This thread covers a nanobody built against a transcriptional repressor from Erysipelotrichaceae, with residues numbered sequentially along each chain.

Target sequence: MTYKHSKQRDMIMEFMQSMPGHASAEQIYEGMNQAGLKISLATIYRNLGILSDIQQVRKIPIDGDRFVYDKTSEPHYHFFCEKCHNLYDLEAPFDPEYQNQFTHDQVVGNIHSHEVVVKGVCKDCLDK

Starting nanobody sequence: QVQLQESGGGLVQAGGSLRLSCAASGTGYDIIFMGWYRQAPGKEREFVAAILSSGFKNYADSVKGRFTISRDNAKNTVYLQMNSLKPEDTAVYYCAVFSYGSRGPSLYPYWGQGTQVTVSS

A model of the two together, with the target as the first chain:
């Protein structure tokens, strides 16, 4: 896909560079508007889609139709807390060979990638 | 918990200059950006300037070219150099810090108490 240059997409990426982790589209929207970077939520969704298509951010499904966007394009694993809804990077190294165990399934043609999101309750929520 | 200490406000003649500062203290937070907002009597609080942790700076159109935001990362202090001040710049100026809490999912704003800037004609 070839995309025209967009000032709004540049601003979204610039704002994401200041974030320490992952963010939903709604969190990016709130933060950008508070920083005076006025942009609609619809425009943010569209441009995050483009950034995902060109692999400058990773779009990580968490549940239902909800997604989190990671400014780091390198593959890694995640933990999702069902209580506080935070997404955490796991320190466990990404294993590109993990997906090879699925090559023997009859439905599988070519495997291009895999993603793991472990779900549960984080330590902070357990200490409550 | 973040505590903000603002200084540098006062009375100044039109065309003059002031420098505001805001020191952020506290632990357990990652600052995303720091900024300045202002509120004149009978008006809504409005954005003035922000500096992202990346160093990117954004200004309201009304102050662009006259105000400069800067940050001392070692001291977690943000500055607003205000030059060529006009009577319409008269307002209470609020420092803001936007951060993630160490244990929360939300981008959380912390506000200062405000400092009065009065520009006489």
């Amino acid at each position: 896909m070839t995309y025209k240059h967009s000032k709004q997409r540049d601003m979204i990426m610039e704002f994401m560079q200041s974030m320490p982790g992952h963010a939903s589209a709604e969190q990016i929207y709130e933060g950008m508007n508070q920083a005076g970077l006025k942009i609609s939520l619809a425009t943010i969704y569209r441009n995050l889609g483009i950034l995902s298509d060109i692999q400058q951010v990773r779009k990580i499904p968490i549940d239902g139709d909800r997604f989190v966007y990671d400014k780091t394009s390198e593959p890694h694993y995640h933990f999702f807390c069902e209580k506080c809804h935070n997404l955490y990077d796991l320190e466990a190294p990404f294993d590109p060979e993990y997906q090879n165990q699925f090559t023997h399934d009859q439905v599988v043609g070519n495997i291009h990638s895999h993603e793991v999101v472990v779900k549960g309750v984080c330590k902070d929520c357990l200490d409550k | 918990q973040v505590q903000l200490q603002e200084s540098g406000g006062g009375l100044v003649q039109a065309g003059g200059s002031l420098r505001l500062s805001c020191a952020a203290s506290g632990t357990g937070y990652d600052i995303i950006f720091m900024g300045w907002y202002r509120q004149a009597p009978g008006k809504e609080r409005e954005f003035v300037a922000a500096i992202l942790s990346s160093g990117f700076k954004n200004y309201a159109d009304s102050v662009k070219g006259r105000f400069t935001i800067s940050r001392d990362n070692a001291k977690n202090t943000v500055y607003l150099q205000m030059n060529s001040l006009k009577p319409e710049d008269t307002a209470v100026y609020y420092c803001a810090v936007f951060s993630y809490g160490s244990r929360g999912p939300s981008l959380y704003p912390y506000w200062g108490q405000g400092t009065q800037v009065t520009v006489s004609s």

Everything below, structures and outcomes alike, comes from computational prediction; no binding was measured in an assay.

## Ser54 to Thr

This mutant changed one CDR2 residue, and its predicted binding was stronger than that of the parent sequence, here the starting nanobody. Ser54 had hydrogen-bonded to the target's Glu14 and Ser18, with a further hydrogen bond from its own backbone to Ser18. Thr54 kept the bond to Glu14 and exchanged the Ser18 bonds for packing against Gln17 and Ser18. The extra methyl group of Thr probably helps by adding contact surface. Thr54 was carried forward into the parent sequence.

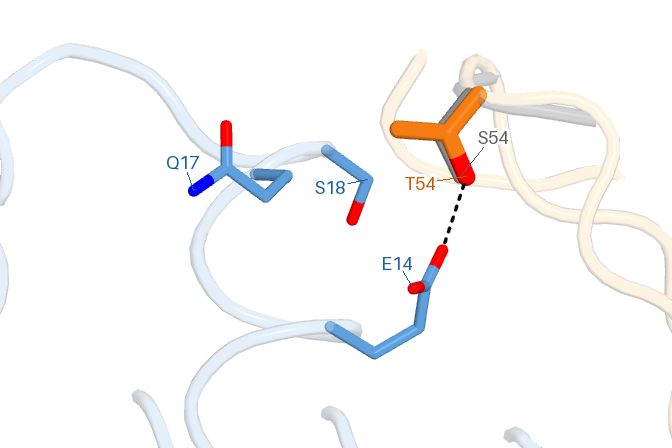
Ser54 to Thr, with the old side chain in gray, the new one in orange and the target's Glu14, Gln17 and Ser18 in blue. Throughout, dashed lines are the polar contacts of just the one model drawn; some don't hold up in repeat predictions, and the text doesn't count them.

## Gly104 to Thr

This replacement in CDR3 left predicted binding about level with the parent sequence, so Gly104 stayed. The backbone of Gly104 had hydrogen-bonded to the target's Gln27. That bond disappeared, and Thr104 managed only marginal contact with the target's Tyr88. The binder's Leu107 also lost its packing on the target's Glu30 and Gln34. The contacts alone would suggest a cost, and they don't explain why none was predicted.

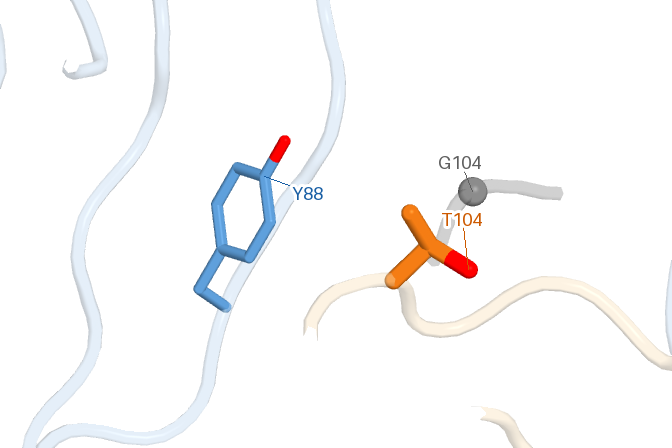
Gly104 to Thr, with the old binder laid onto the new pose and the target's Tyr88 drawn.

## Tyr100 to Arg

Swapping this CDR3 residue had a predicted effect close to neutral, and the parent sequence was retained. Tyr100 had packed on the target's Met19, Pro20 and Gln27 and hydrogen-bonded to Gln27. Arg100 instead used its side chain to hydrogen-bond to the backbone of the target's Pro20 and His22. Leu107 again lost its contacts with Glu30 and Gln34. The new polar contacts may have made up for the lost packing.

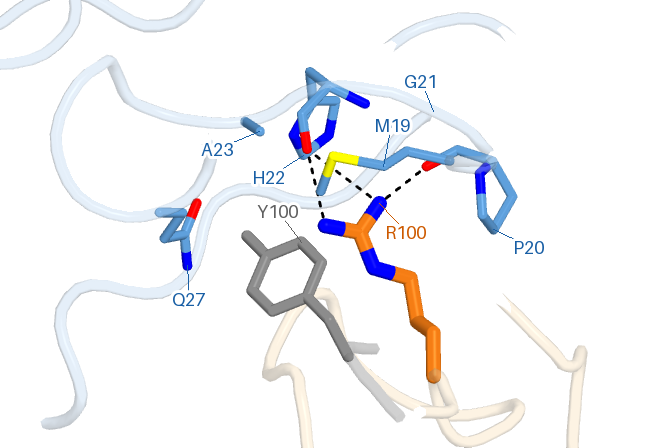
Tyr100 to Arg, with the target's Met19, Pro20, Gly21, His22, Ala23 and Gln27 drawn.

## Gly104 to Asn

A second replacement at position 104 also scored about the same as the parent sequence, which was left unchanged. The backbone hydrogen bond from Gly104 to the target's Gln27 was lost, and Asn104 found no lasting partner on the target. Elsewhere, the binder's Arg103 formed a salt bridge with the target's Asp124, while Leu107 lost its packing on Glu30. The gain at Arg103 may have balanced the losses.

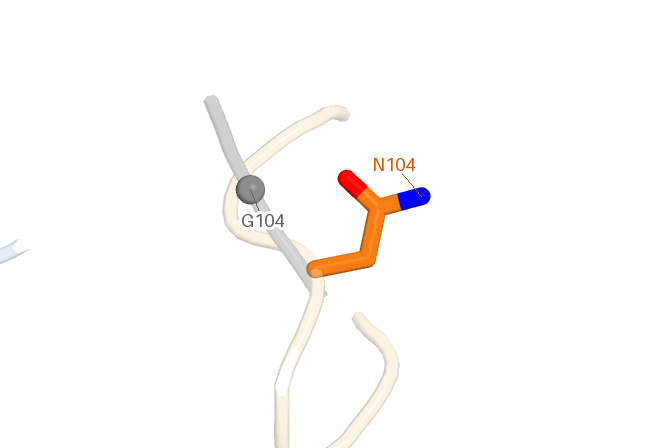
Gly104 to Asn, with the old binder laid onto the new pose; no target residue is close enough to be drawn.

## Phe98 to Lys

This CDR3 replacement was favored by the calculation over the parent sequence. Phe98 had packed on the target's Gln34. Lys98 still packed there, added Gly31, and hydrogen-bonded to Gln34. The surroundings shifted too: Asp30 packed on the target's Pro20, and Tyr100 reached Gly21 and the backbone of His22, while Ile32 lost Pro20, Phe33 lost Phe15 and Tyr100 lost Gln27. A likely reason for the gain is that Lys can hydrogen-bond to the polar Gln34, which a Phe side chain cannot do. Lys98 joined Thr54 in the parent sequence.

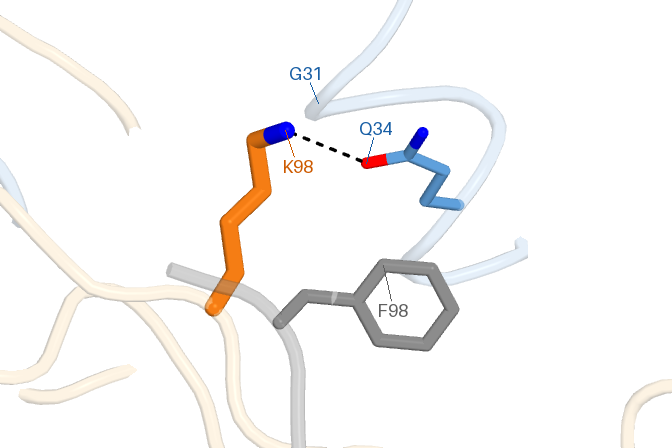
Phe98 to Lys, with the target's Gly31 and Gln34 drawn.

## Leu107 to Phe

Enlarging this CDR3 side chain brought no clear change in predicted binding, and Leu107 stayed. In the parent sequence, Leu107 only grazed the target's Glu30 and Gln34. Phe107 was no better engaged, with slight contact to Gln34 alone. The larger ring apparently had little target surface to use here.

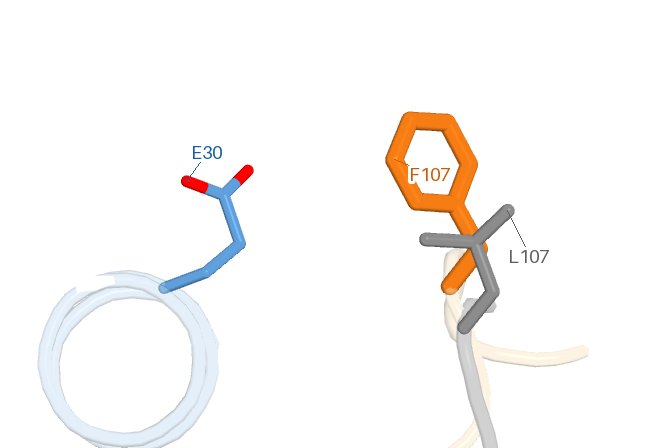
Leu107 to Phe, with the target's Glu30 drawn.

## Pro109 to Phe

This replacement, near the end of CDR3, scored level with the parent sequence and was not carried forward. Both Pro109 and Phe109 packed on the target's Gln34. Around them, Phe33 regained Phe15, Lys98 formed a salt bridge with Glu30, and the backbone of Pro105 hydrogen-bonded to Gln27. Against that, Lys98 lost Gly31, Arg103 lost its salt bridge with Asp124, and Pro105 lost Ala23. These gains and losses may roughly cancel.

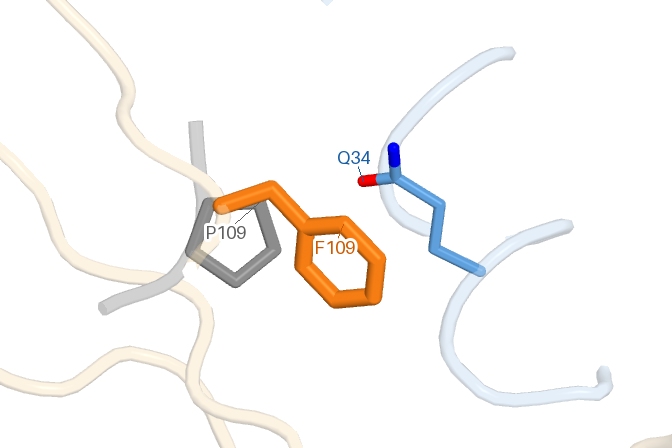
Pro109 to Phe, with the target's Gln34 drawn.

## Asp30 to Phe, Leu52 to Phe and Pro109 to Phe

This mutant combined replacements in CDR1, CDR2 and CDR3, and together they were predicted to stabilize the complex relative to the parent sequence. Asp30 had packed on the target's Pro20; Phe30 covered Met19 as well. Leu52 had packed on Glu14 and Phe15; Phe52 kept Phe15, left Glu14, and reached Ser18, Ala35 and Leu37. Position 109 still packed on Gln34. Phe56 gained Leu37, and Lys98 formed a salt bridge with Glu30.

Pro109 to Phe had been neutral alone, so the gain probably involves Phe30, Phe52 or both, whose larger nonpolar rings suit this largely nonpolar surface. The mutant can't separate them. All three replacements entered the parent sequence.

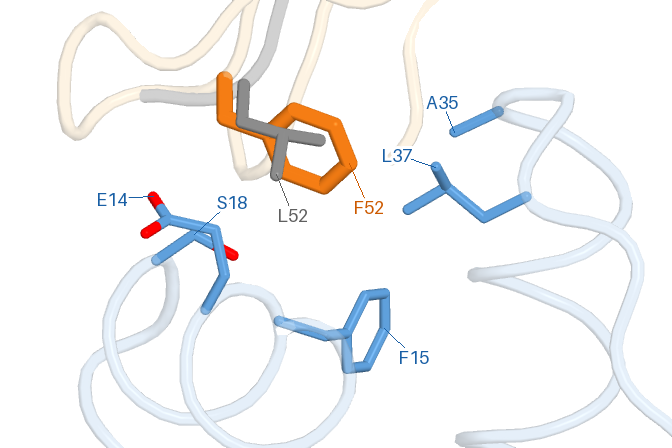
Leu52 to Phe, with the target's Glu14, Phe15, Ser18, Ala35 and Leu37 drawn.

## Phe52 to Ile

Replacing the new CDR2 Phe with Ile was strongly disfavored by the calculation, and Phe52 stayed. In the parent sequence, Phe52 packed on the target's Phe15, Ser18, Ala35 and Leu37. With Ile52, the model no longer placed the binder reliably, so there are no new contacts to compare. Ile is smaller and may fill this site poorly. Still, Leu52 had been accommodated in the earlier background, so the result may depend on the neighboring residues.

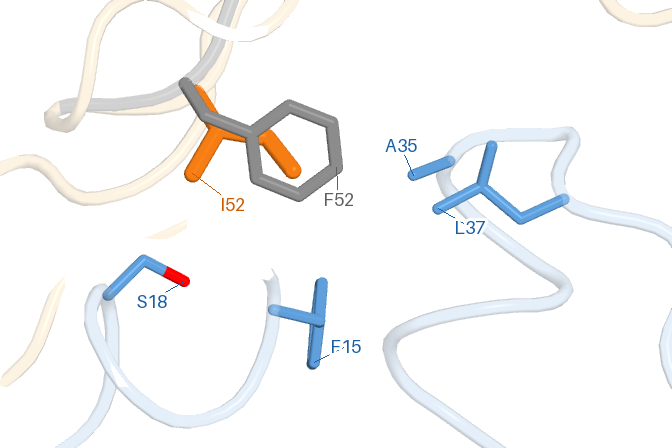
Phe52 to Ile, with the target's Phe15, Ser18, Ala35 and Leu37 drawn.

## Phe56 to Tyr, Tyr100 to Pro and Phe109 to Tyr

With these replacements in CDR2 and CDR3, the mutant scored far below the parent sequence, which was kept. Phe56 had packed on the target's Glu14 and Leu37; Tyr56 exchanged Leu37 for Met11. Tyr100 had packed on Met19, Pro20 and Gly21 and hydrogen-bonded to His22, its backbone and Asp89; Pro100 packed only on Pro20. Tyr109 still packed on Gln34 and gained a hydrogen bond to its backbone.

The clearest loss was at position 100, where the smaller Pro lacks the hydroxyl of Tyr. The blame can't be assigned with three replacements together.

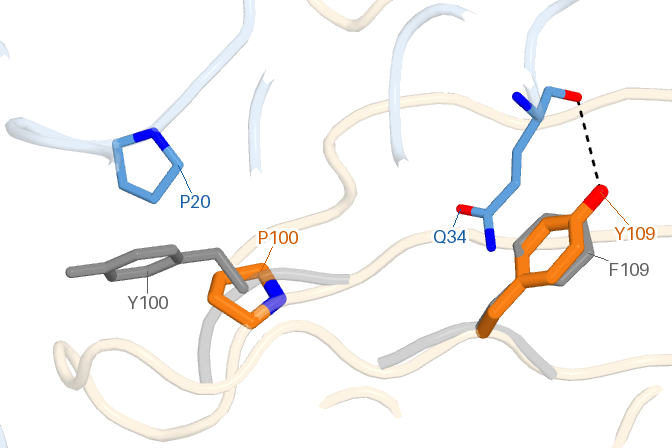
Tyr100 to Pro and Phe109 to Tyr, with the old binder laid onto the new pose and the target's Pro20 and Gln34 drawn.

## Phe33 to Lys, Lys98 to Gly and Pro105 to Phe

This combination of one CDR1 and two CDR3 replacements was predicted to destabilize the complex severely, leaving the parent sequence in place. Phe33 had packed on the target's Gly31, Gln34 and Ala35. Lys98 had paired with Glu30 and hydrogen-bonded to Gln34, while Pro105 had only slight contact with Asn86. No trustworthy pose emerged for the mutant. Gly98 has no side chain to replace the Lys interactions, and Lys33 puts a charge where an aromatic ring had packed. Either could contribute, but neither was tested alone.

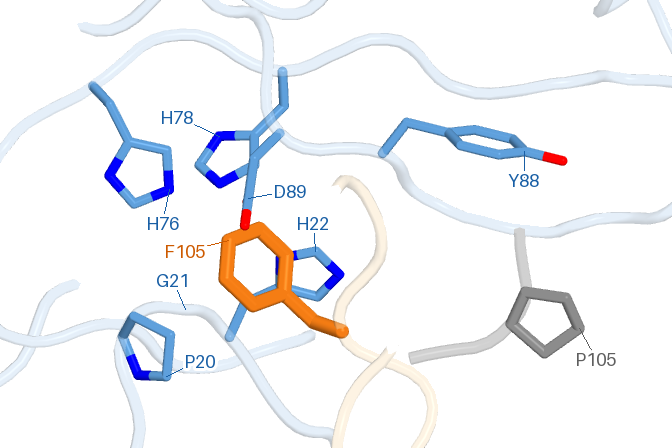
Pro105 to Phe, with the variant laid onto the earlier design's pose and the target's Pro20, Gly21, His22, His76, His78, Tyr88 and Asp89 drawn.

## Leu107 to Glu

Giving this CDR3 position an acidic side chain made predicted binding weaker, so Leu107 remained. Leu107 had packed on the target's Phe15 and Gln27; Glu107 held on to Gln27 only. Ser106 gained a hydrogen bond to the target's Asn86, but Tyr100 lost its bonds to His22 and Asp89. A negative charge is probably a poorer match than Leu for the nonpolar Phe15.

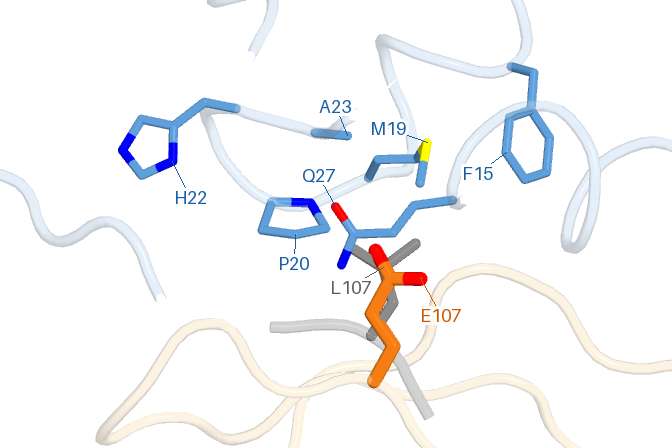
Leu107 to Glu, with the target's Phe15, Met19, Pro20, His22, Ala23 and Gln27 drawn.

## Gly104 to Pro

A third replacement at position 104 was again predicted to bind about as well as the parent sequence, which didn't change. Gly104 had brushed the target's Asn86, and Pro104 touched Asn86 and Tyr88 just as lightly. Tyr100 lost its hydrogen bonds to His22, the His22 backbone and Asp89, yet no penalty followed. Those bonds may therefore contribute less than they appear to.

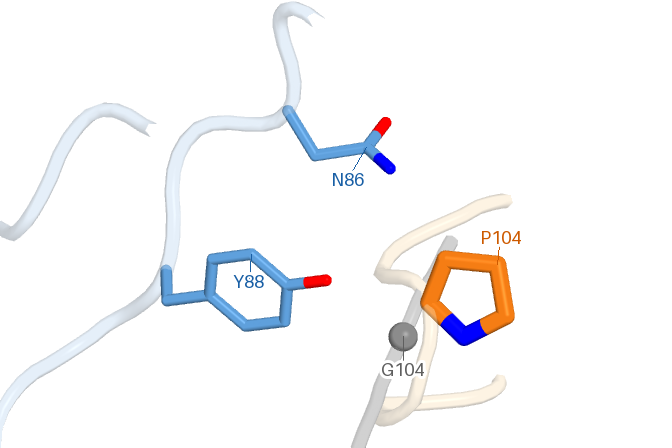
Gly104 to Pro, with the target's Asn86 and Tyr88 drawn.

## Phe30 to Leu, Lys98 to Asn and Phe109 to Val

This mutant, with one CDR1 and two CDR3 replacements, scored below the parent sequence and was set aside. Phe30 had packed on the target's Met19 and Pro20, but Leu30 kept only Pro20. Asn98 preserved the hydrogen bond to Gln34 without the salt bridge to Glu30. Val109 still packed on Gln34. Nearby, Ile32 lost Ser18, Phe56 lost Leu37 and Tyr100 lost a bond to His22, despite new contacts from Arg103 and Pro105. The smaller side chains may cover less surface, though the three effects can't be separated.

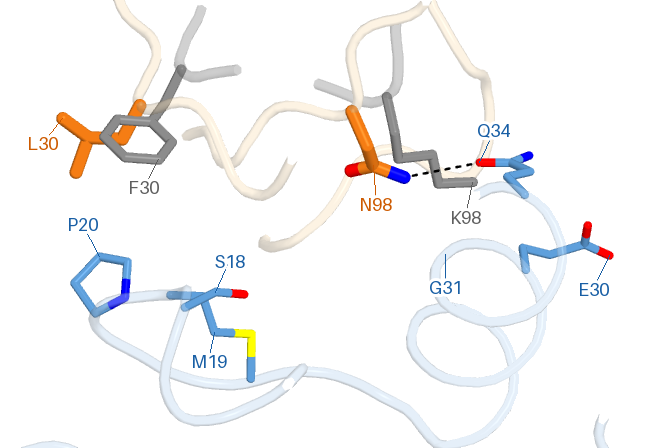
Lys98 to Asn and Phe30 to Leu, with the target's Ser18, Met19, Pro20, Glu30, Gly31 and Gln34 drawn.

## Ile32 to Leu, Phe33 to Trp and Phe52 to Leu

These replacements in CDR1 and CDR2 had a strongly negative predicted effect, and the parent sequence stood. Ile32 had packed on the target's Phe15, Ser18 and Met19; Phe33 on Gly31, Gln34 and Ala35; and Phe52 on Phe15, Ser18, Ala35 and Leu37. The model gave no dependable pose, so the new contacts are unknown. The changes in side-chain size may disturb the packing, but the mutant doesn't show which one matters.

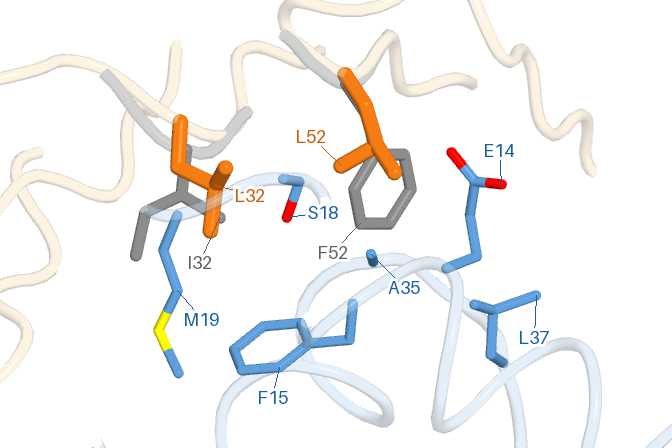
Phe52 to Leu and Ile32 to Leu, with the variant laid onto the earlier design's pose and the target's Glu14, Phe15, Ser18, Met19, Ala35 and Leu37 drawn.

## Phe52 to Pro

Placing Pro at this CDR2 position was heavily disfavored by the calculation, and Phe52 was retained. Its packing on the target's Phe15, Ser18, Ala35 and Leu37 had no reliable counterpart in the mutant, because the predicted pose was not trustworthy. Pro is smaller and lacks the aromatic ring, which probably leaves this site poorly filled.

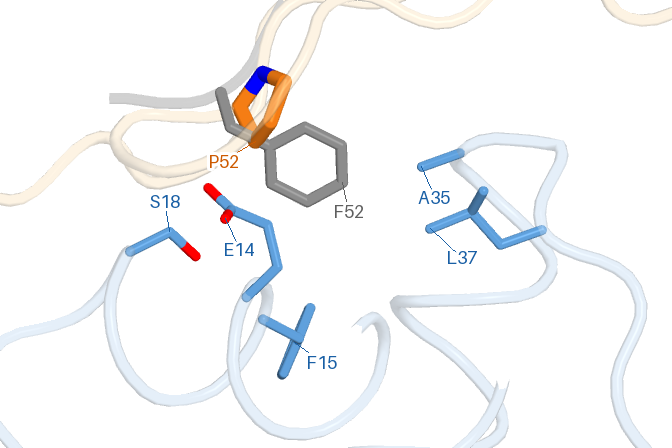
Phe52 to Pro, with the variant laid onto the earlier design's pose and the target's Glu14, Phe15, Ser18, Ala35 and Leu37 drawn.

## Phe56 to Arg, Lys98 to Asn and Phe109 to Leu

This CDR2 and CDR3 combination came out roughly equal to the parent sequence, so none of it was adopted. Phe56 had packed on the target's Glu14 and Leu37; Arg56 formed a salt bridge with Glu14. Asn98 kept the bond to Gln34 but not the one to Glu30, and Leu109 still packed on Gln34. Thr54 lost its contacts with Glu14 and Gln17, and Leu107 lost Phe15, while Arg103 and Pro105 gained contacts. The opposite charges of Arg56 and Glu14 may help offset the losses.

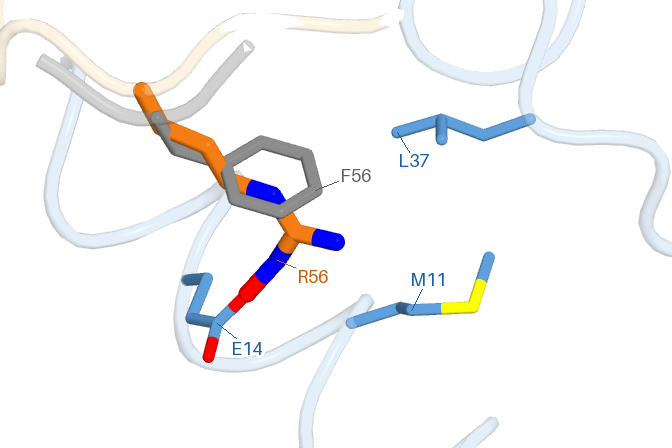
Phe56 to Arg, with the target's Met11, Glu14 and Leu37 drawn.

## Phe52 to Tyr

Even this close relative of Phe scored far below the parent sequence, and Phe52 stayed. Phe52 had packed on the target's Phe15, Ser18, Ala35 and Leu37, whereas the Tyr52 mutant yielded no pose worth trusting. Tyr keeps the ring but adds a polar hydroxyl, which is probably unwelcome at this mostly nonpolar site.

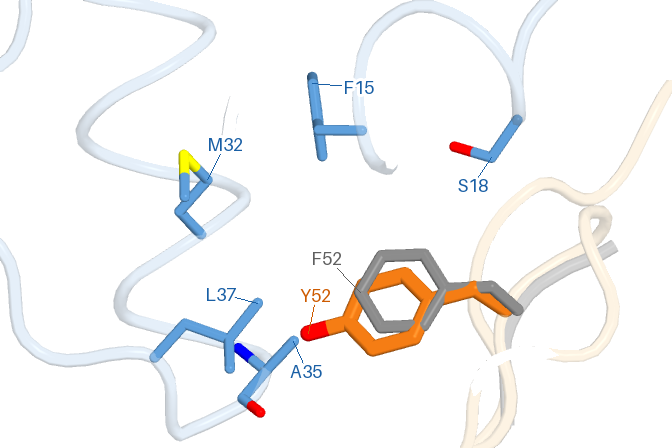
Phe52 to Tyr, with the variant laid onto the earlier design's pose and the target's Phe15, Ser18, Met32, Ala35 and Leu37 drawn.

## The overall best sequence

The overall best is the parent sequence carrying Phe30, Phe52, Thr54, Lys98 and Phe109. Its predicted binding is far stronger than that of the starting nanobody.

Final nanobody sequence: QVQLQESGGGLVQAGGSLRLSCAASGTGYFIIFMGWYRQAPGKEREFVAAIFSTGFKNYADSVKGRFTISRDNAKNTVYLQMNSLKPEDTAVYYCAVKSYGSRGPSLYFYWGQGTQVTVSS

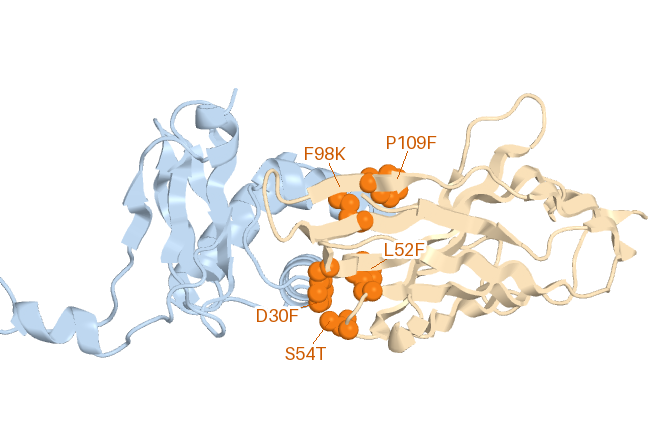
The whole final complex, with the target in pale blue, the binder in pale orange and the side chains that differ from the start as orange spheres.

## What this target wants from a binder

The predictions favor a nonpolar, largely aromatic surface against the target's Phe15, Met19, Pro20, Ala35 and Leu37. Position 52 is the most sensitive: they favor Phe there and disfavor Ile, Pro and Tyr, with Leu also doubtful in the final background. Phe30 appears useful, but it was tested only in combinations. Ile32 and Phe33 pack centrally and are best kept, although their replacements were never isolated.

Around that core, the predictions favor small or polar partners. Thr54 suits Glu14, Gln17 and Ser18. Lys98 suits Gln34 and Glu30; Asn may serve there, but the evidence is mixed. At position 107, Leu or Phe is preferred to an acidic Glu. Tyr100 is a sensible choice, though Arg was tolerated in an earlier background and the loss with Pro came in a combination.

Positions 104 and 109 look more permissive, and Arg56 may be an alternative to Phe56. Ser53, Asn58 and the framework residues Tyr37 and Phe47 also contact the target but were never varied, so keeping them is the cautious choice.